The target is a Roadblock/LAMTOR2 domain-containing protein from Vitrella brassicaformis.

Target sequence: MASSRASQPAMVIDTTSGKILRRDGKFDGDAEAVAAAVGKVVRNTGRMINKAEALHRVTVTFENAEYVILPISKDETRVFKKA

Starting antibody Fv, numbered sequentially along each chain: VH: EVQLVESGGGLIQPGGSLRLSCAASGLTIDGYYMSWVRQAPGKGLEWVSVIYWGGATNYADSVKGRFTISRDNSKNTLYLQMNSLRAEDTAVYYCARGHNYFDSWGQGTLVTVSS VL: DIQMTQSPSSLSASVGDRVTITCQASQDIDFLLNWYQQKPGKAPKLLIYDAFLLHTGVPSRFSGSGSGTDFTFTISSLQPEDIATYYCQQSDSLTTTFGQGTRLEIK

The two are predicted to dock like this:
Amino acid sequence: MASSRASQPAMVIDTTSGKILRRDGKFDGDAEAVAAAVGKVVRNTGRMINKAEALHRVTVTFENAEYVILPISKDETRVFKKA
Amino acid sequence: EVQLVESGGGLIQPGGSLRLSCAASGLTIDGYYMSWVRQAPGKGLEWVSVIYWGGATNYADSVKGRFTISRDNSKNTLYLQMNSLRAEDTAVYYCARGHNYFDSWGQGTLVTVSS
Amino acid sequence: DIQMTQSPSSLSASVGDRVTITCQASQDIDFLLNWYQQKPGKAPKLLIYDAFLLHTGVPSRFSGSGSGTDFTFTISSLQPEDIATYYCQQSDSLTTTFGQGTRLEIK
């Protein structure tokens, strides 16, 4: 069976701009469009929470794909696309 | 180069208080999750507390209500205020960057709680 | 809290051997599992994050795999400098937890 490492591509984005800072593994699909959308999701989700809360993870599920979004720092967010 | 340097450890009696400091260089701590992780002598690692860049905090159940994590951004320093100390709090306390994973660690400061 | 159980608790192997350590979570943690190396008297060092991604500067002989509850850490060809205790850590919950550690020795 294929290694899960090779099948779970990831990227790090600048949360504010939505620009891709780096990619880990082979990221299939339209990475720039995903990165821009993820930036918006994190910024808008951040507006929902109060000072006693911190965004830990966002999972976005589509019919044929799932993305896991992990804030790393104020300026950087890690995104995985699940197979 | 990221460096984290802990200080403030020592010998304290049960019920006492102690404040640990972690001076950071090579990063601005107000942009990151910052954590304390401890290790009792001869034992494994135990996460203690985290503070994120927006100021929210969280604690392990074993220390909740007794320990307070904080930071002074002007000094780029993380703190752990430890009150009502118990023998089971005896450990090396590490300052670490992160919460999802810990990618930078200090060398630790030893806290011994003993009569 | 999510309990993390490592196997084995300790092992001995020869230089050049393939070494495998496992970590089991008490509930599904997706791929949110990290691996650390700690040498005696030193702070832990991150090796692998998110089950399979190598941290910067980590040799390619180290690898990780798994998802859900069962995770594997592998050293493809053991080197003398790999003597250490290895820890897994889940980051799925807000209260991150570590496995109990696996002590690795060279025969």

All structures and effects on binding described here are computed predictions, not measurements.

What happens with VH A56M + VL S93T, where the alanine rests on target A52 and E53 and the serine grazes target H56? The variant is predicted to bind more weakly, and the starting design remains the incumbent. No reliable binding arrangement emerges, so the contacts cannot explain the loss.

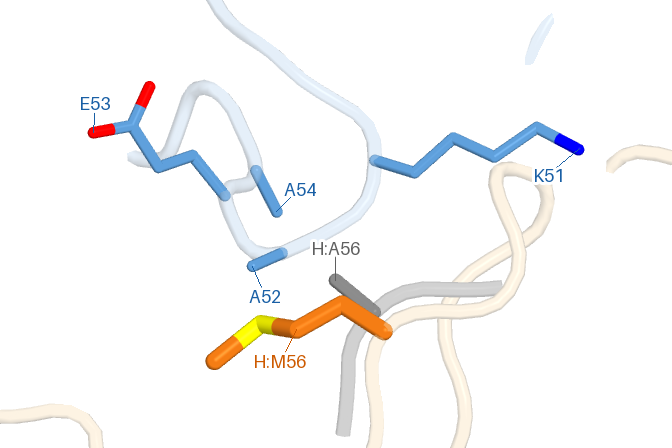
VH A56M by target K51 to A54, with the old side chain gray, the new one orange and target residues blue. Dashes in these pictures mark polar contacts in a single prediction; only those that persist from model to model count as bonds in the text.

How does VL Y49W + F52Y fare, given that Y49 lies against and hydrogen-bonds to target R78, while F52 contacts target R5? Predicted affinity falls, and both replacements are dropped. The antibody's placement is too uncertain to tell which one is responsible.

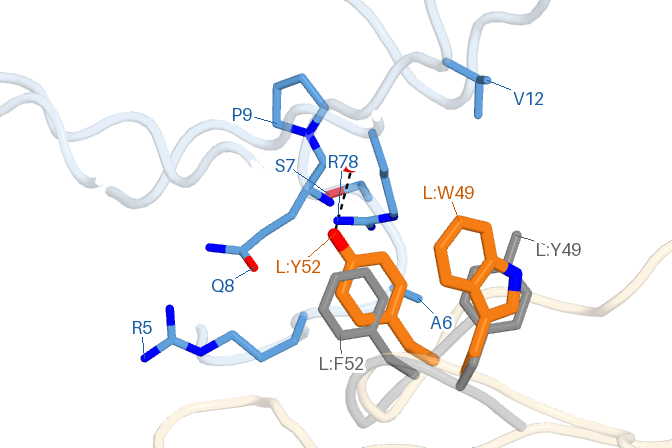
VL Y49W + F52Y near target R5, Q8 and R78.

VH Y33 hydrogen-bonds to the target L55 backbone and leans on I72, VH G55 brushes target K51, and VH Y101 brushes target I72 and R78. What does VH Y33W + G55S + Y101L do? Computed binding goes down, so the incumbent stays. Again there is no dependable model of the complex from which to infer a cause.

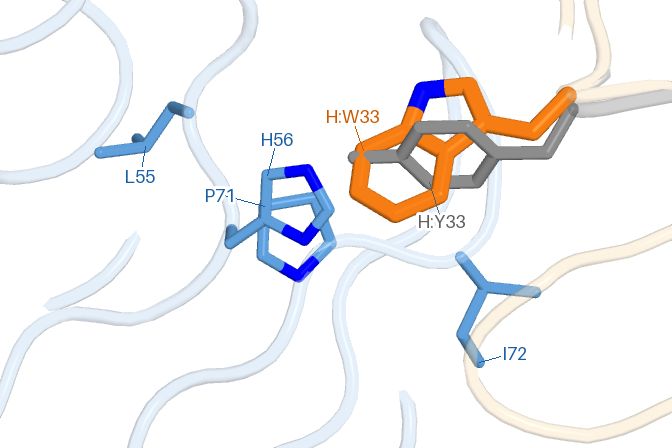
VH Y33W near target L55, H56, P71 and I72.

VH G31 makes a backbone-to-backbone hydrogen bond with target K74, VL Y49 engages target R78, and VL D50 touches target F80. What of VH G31T + VL Y49D + VL D50V? The set is predicted to be tolerated, without gain, and is not kept. The threonine retains the backbone bond, the new aspartate forms a salt bridge with R78, and the valine still meets F80. One set of workable contacts seems to have been traded for another.

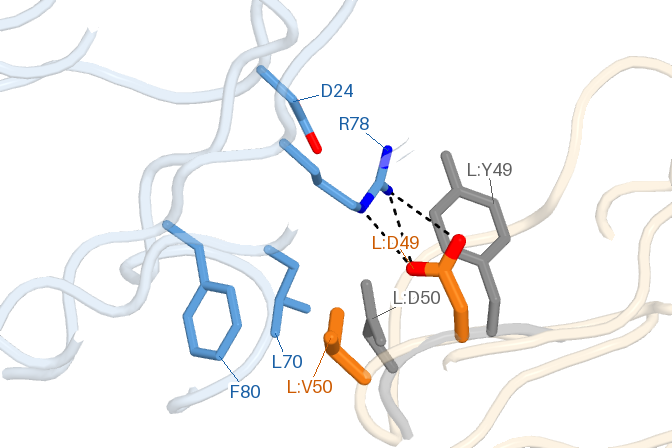
VL Y49D + D50V by target R78 and F80.

What follows from VH N100H + VL L53F, where the asparagine hydrogen-bonds to the target P71 backbone and the leucine sits on target F80? This variant is predicted to bind more tightly and becomes the incumbent. The histidine bonds to the backbones of target H56 and P71 and nestles against H56, L70 and I72. The phenylalanine covers target A10 and D24 as well as F80. Both rings probably fill space better, though their shares cannot be separated.

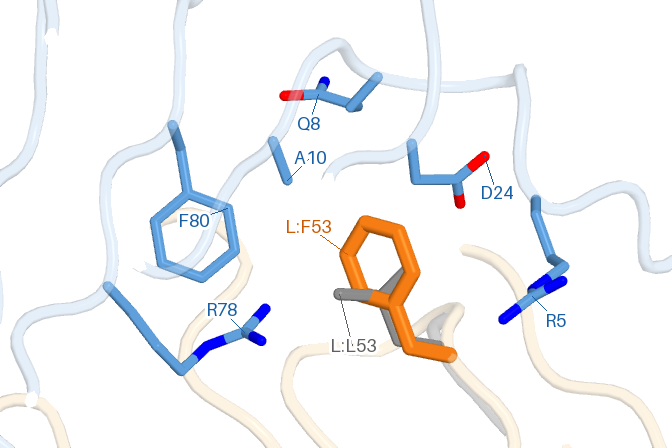
VL L53F among target A10, D24 and F80.

VH A56 lies on target A52 and E53, and VL L32 on target R57. How does VH A56H + VL L32E compare? It is predicted to weaken binding and is discarded. The histidine bonds to the A52 backbone and the glutamate pairs with R57, but VH H100 and Y101 lose their packing on target I72, and VL F53 leaves target F80. The new polar contacts may not repay that lost nonpolar contact.

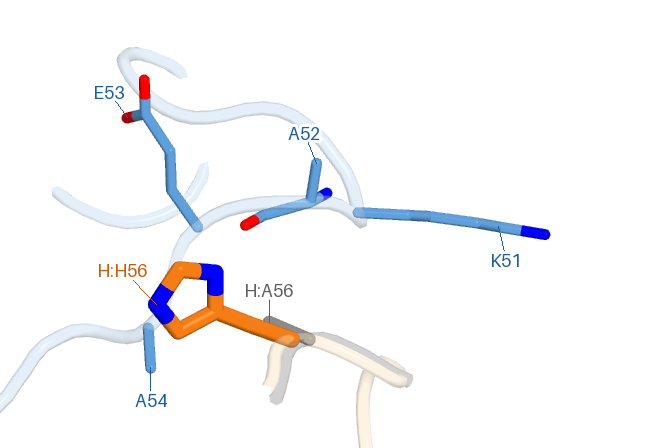
VH A56H beside target K51 to A54.

What about VH G31K + Y33V + H100Y? Here G31 bonds to target K74, Y33 reaches target L55 and I72, and H100 engages target H56, L70, P71 and I72. Predicted affinity falls, leaving the incumbent in place. The lysine gains a salt bridge with target D75 and the tyrosine adds a bond to the L55 backbone, but the valine hardly reaches I72 and VH Y101 slips off it. Poorer coverage of I72 is a possible cause.

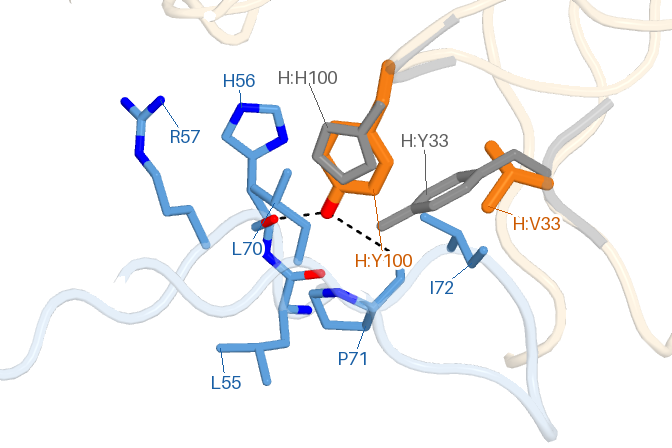
VH Y33V + H100Y around target L55, H56, P71 and I72.

VL F52 now contacts target Q8, while VL D92 holds target R57 through a salt bridge and a backbone hydrogen bond. What does VL F52Y + D92E bring? Computed binding is about the same, and neither replacement is adopted. The tyrosine shifts to target A6, and the glutamate keeps the salt bridge while its backbone bond moves to target H56. Both preserve the original chemistry, which may be why little changes.

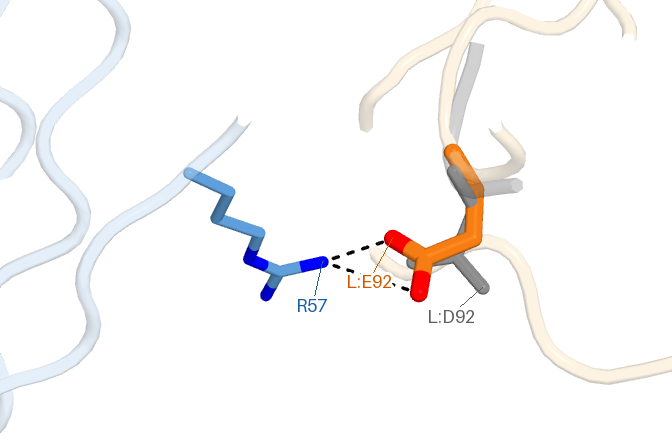
VL D92E next to target R57.

VL S93 only skims target H56, so what does VL S93R do? It is predicted to be tolerated, and the incumbent stands. The arginine makes just as little contact, suggesting that this side chain contributes little to the interface.

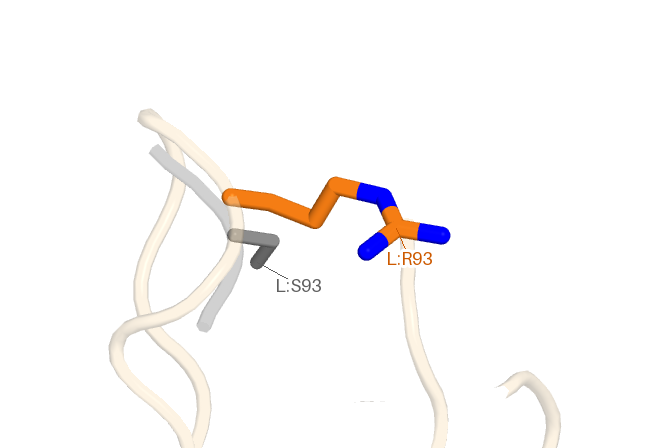
VL S93R, with no target residue near enough to be drawn.

What is the effect of VH A56N + VL F53N, with the alanine on target A52 and E53 and the phenylalanine across target A10, D24 and F80? The pair is predicted to be damaging and is set aside. VH N56 bonds to the backbones of target K51 and E53, but VL N53 makes no lasting contact. Losing the ring is a plausible cost, although every variant so far that enlarges VH A56 has also lost ground.

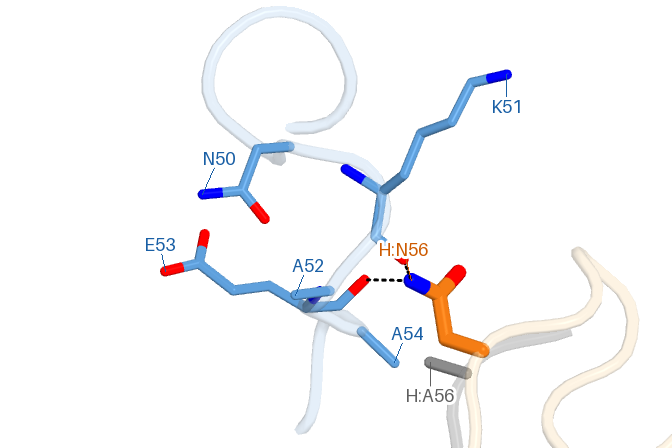
VH A56N alongside target N50 to A54.

VL D92W removes the aspartate's salt bridge to target R57. How does it fare? Predicted affinity rises, and the tryptophan is carried forward. It lies against R57, with backbone hydrogen bonds to both target H56 and R57. Since this replacement comes alone, the gain is its own. A broad aromatic face probably suits this arginine better than an opposite charge, whose attraction must compete with water.

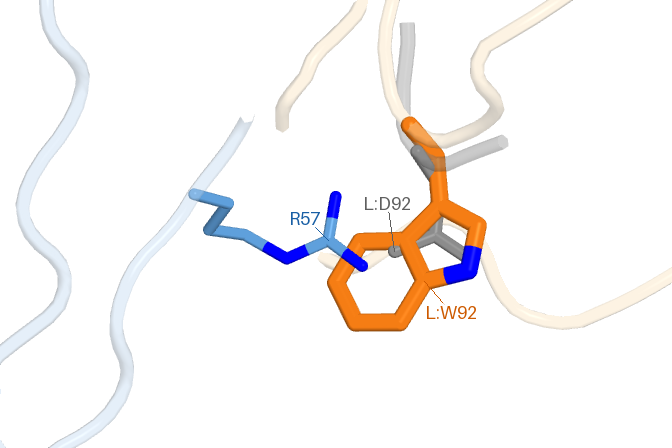
VL D92W at target R57.

With VH G31 bonded to target K74 and VL W92 resting on target R57, what does VH G31K + VL W92D give? Computed binding goes down, so the incumbent is retained. The lysine pairs with target D75 and the aspartate with R57. Two salt bridges apparently fail to make up for the tryptophan, in keeping with the previous result.

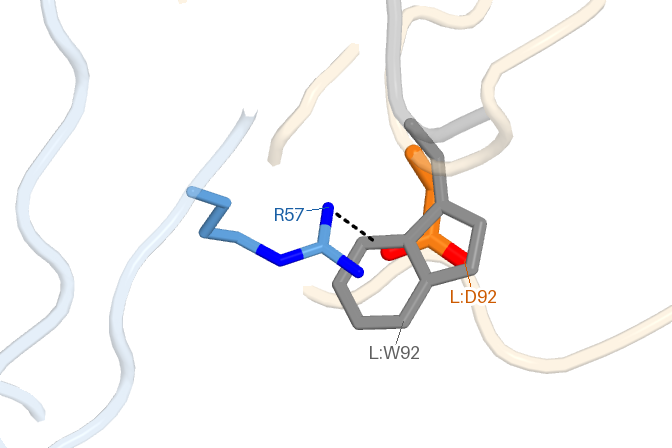
VL W92D at target R57.

And VH G31K + VH H100F + VL W92Q, which alters the partners of target K74, of the pocket around H56 and P71, and of R57? This variant is predicted to bind far more weakly and is rejected. The lysine again reaches target D75. The phenylalanine, lacking polar side-chain atoms, loses both of the histidine's hydrogen bonds, and packing on target I72 thins. The glutamine bonds to R57 without covering it. Weakening two neighboring anchors together may explain the size of the drop.

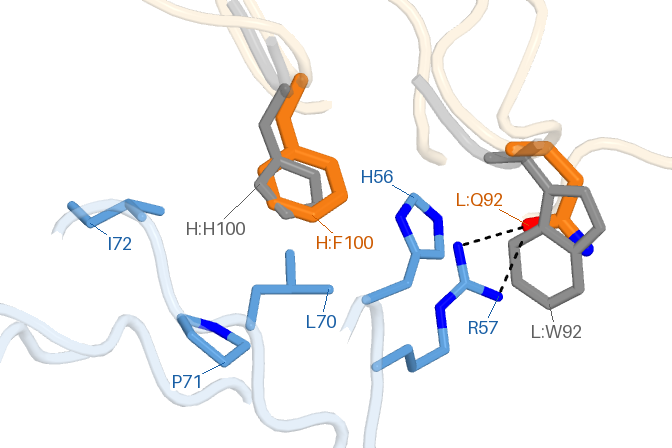
VH H100F + VL W92Q around target H56, R57, L70, P71 and I72.

VH G31 bonds to target K74, VH Y33 contacts target L55 and I72, and VL L94 leans on target H56. What comes of VH G31A + VH Y33P + VL L94P? The combination is predicted to strengthen binding and becomes the incumbent. The K74 bond survives, and the prolines sit on I72 and H56, but the L55 bond disappears, as does that from VH H100 to target P71. The contacts do not explain the gain; stiffer loops are one possibility.

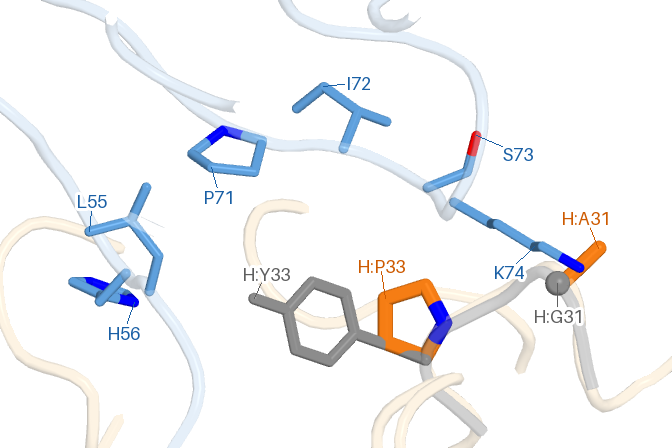
VH G31A + Y33P near target L55, I72 and K74.

VH G54 has no consistent target contact, and VL Y49 rests on target R78. How does VH G54H + VL Y49K turn out? It is predicted to be advantageous, and both replacements are kept. The histidine bonds to the target E53 backbone and touches A54, while VH Y101 settles onto R78. The lysine puts a positive charge near R78, normally a penalty, so the new VH contacts are the likelier source, though neither replacement is isolated.

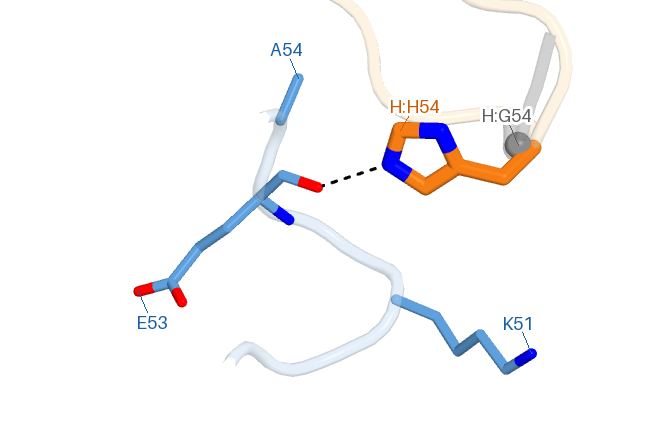
VH G54H by target K51, E53 and A54.

What does VH H54N do to that histidine's hold on target E53 and A54? Predicted affinity is essentially unchanged, and the histidine stays. Asparagine keeps the E53 backbone bond without packing on A54, which suggests that the ring is dispensable.

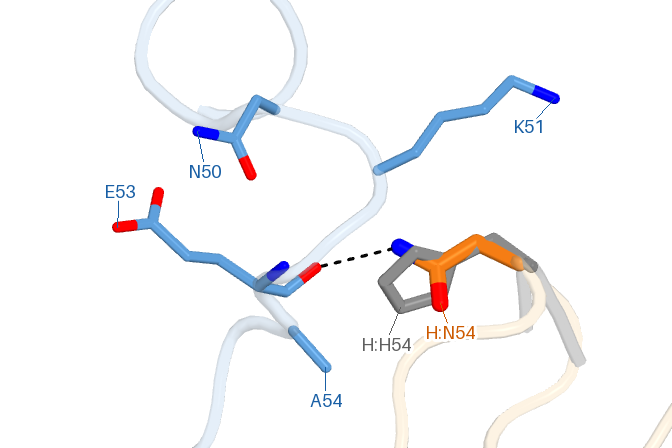
VH H54N by target K51, E53 and A54.

VH Y101 lies on target I72 and R78, while VL D50 forms a salt bridge with R78 and touches F80. What about VH Y101R + VL D50G? The variant is predicted to bind more weakly and is not adopted. The arginine keeps only the I72 contact, and the glycine holds nothing. R78 loses two partners in a region made more positive, a likely source of the loss.

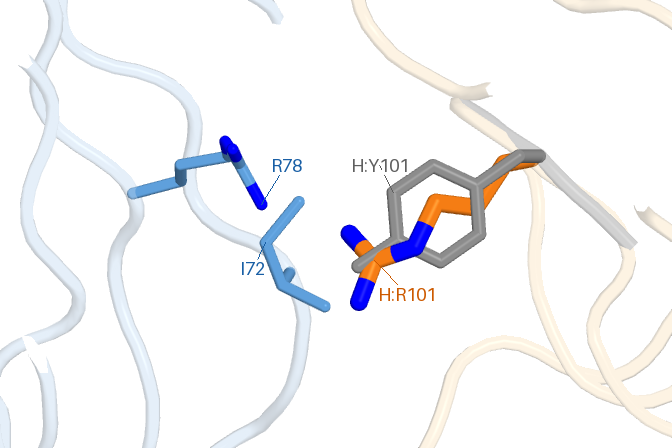
VH Y101R near target I72 and R78.

The best design overall carries VH G31A + Y33P + G54H + N100H and VL Y49K + L53F + D92W + L94P. It is predicted to bind far more tightly than the start, with a confidently modelled interface.

Its sequence: VH: EVQLVESGGGLIQPGGSLRLSCAASGLTIDAYPMSWVRQAPGKGLEWVSVIYWHGATNYADSVKGRFTISRDNSKNTLYLQMNSLRAEDTAVYYCARGHHYFDSWGQGTLVTVSS VL: DIQMTQSPSSLSASVGDRVTITCQASQDIDFLLNWYQQKPGKAPKLLIKDAFFLHTGVPSRFSGSGSGTDFTFTISSLQPEDIATYYCQQSWSPTTTFGQGTRLEIK

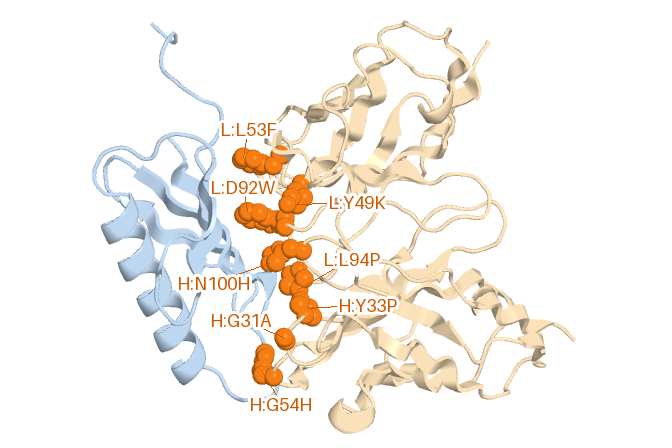
The whole final complex, with the target pale blue, the antibody pale orange and the changed side chains as orange spheres.

The predictions favor a binder that covers the target's strand residues L70, I72 and F80 and grips the adjoining loop at H56 and R57. The clearest preference is for tryptophan over aspartate at VL 92, against R57. Evidence from combined replacements supports a hydrogen-bonding ring, histidine, at VH 100 and phenylalanine at VL 53 over target F80. VH 54 accepts histidine or asparagine, both bonding to the target E53 backbone. The best design also has alanine at VH 31, prolines at VH 33 and VL 94, and VH Y101 and VL D50 attending target R78. VH W53 and VL F31 supply broad aromatic contacts but are untested.

The predictions argue against giving up packing for salt bridges or stripping R78 of its partners. Larger residues at VH 56 and lysine at VH 31 also look best avoided, with the caution that they appear only alongside other replacements.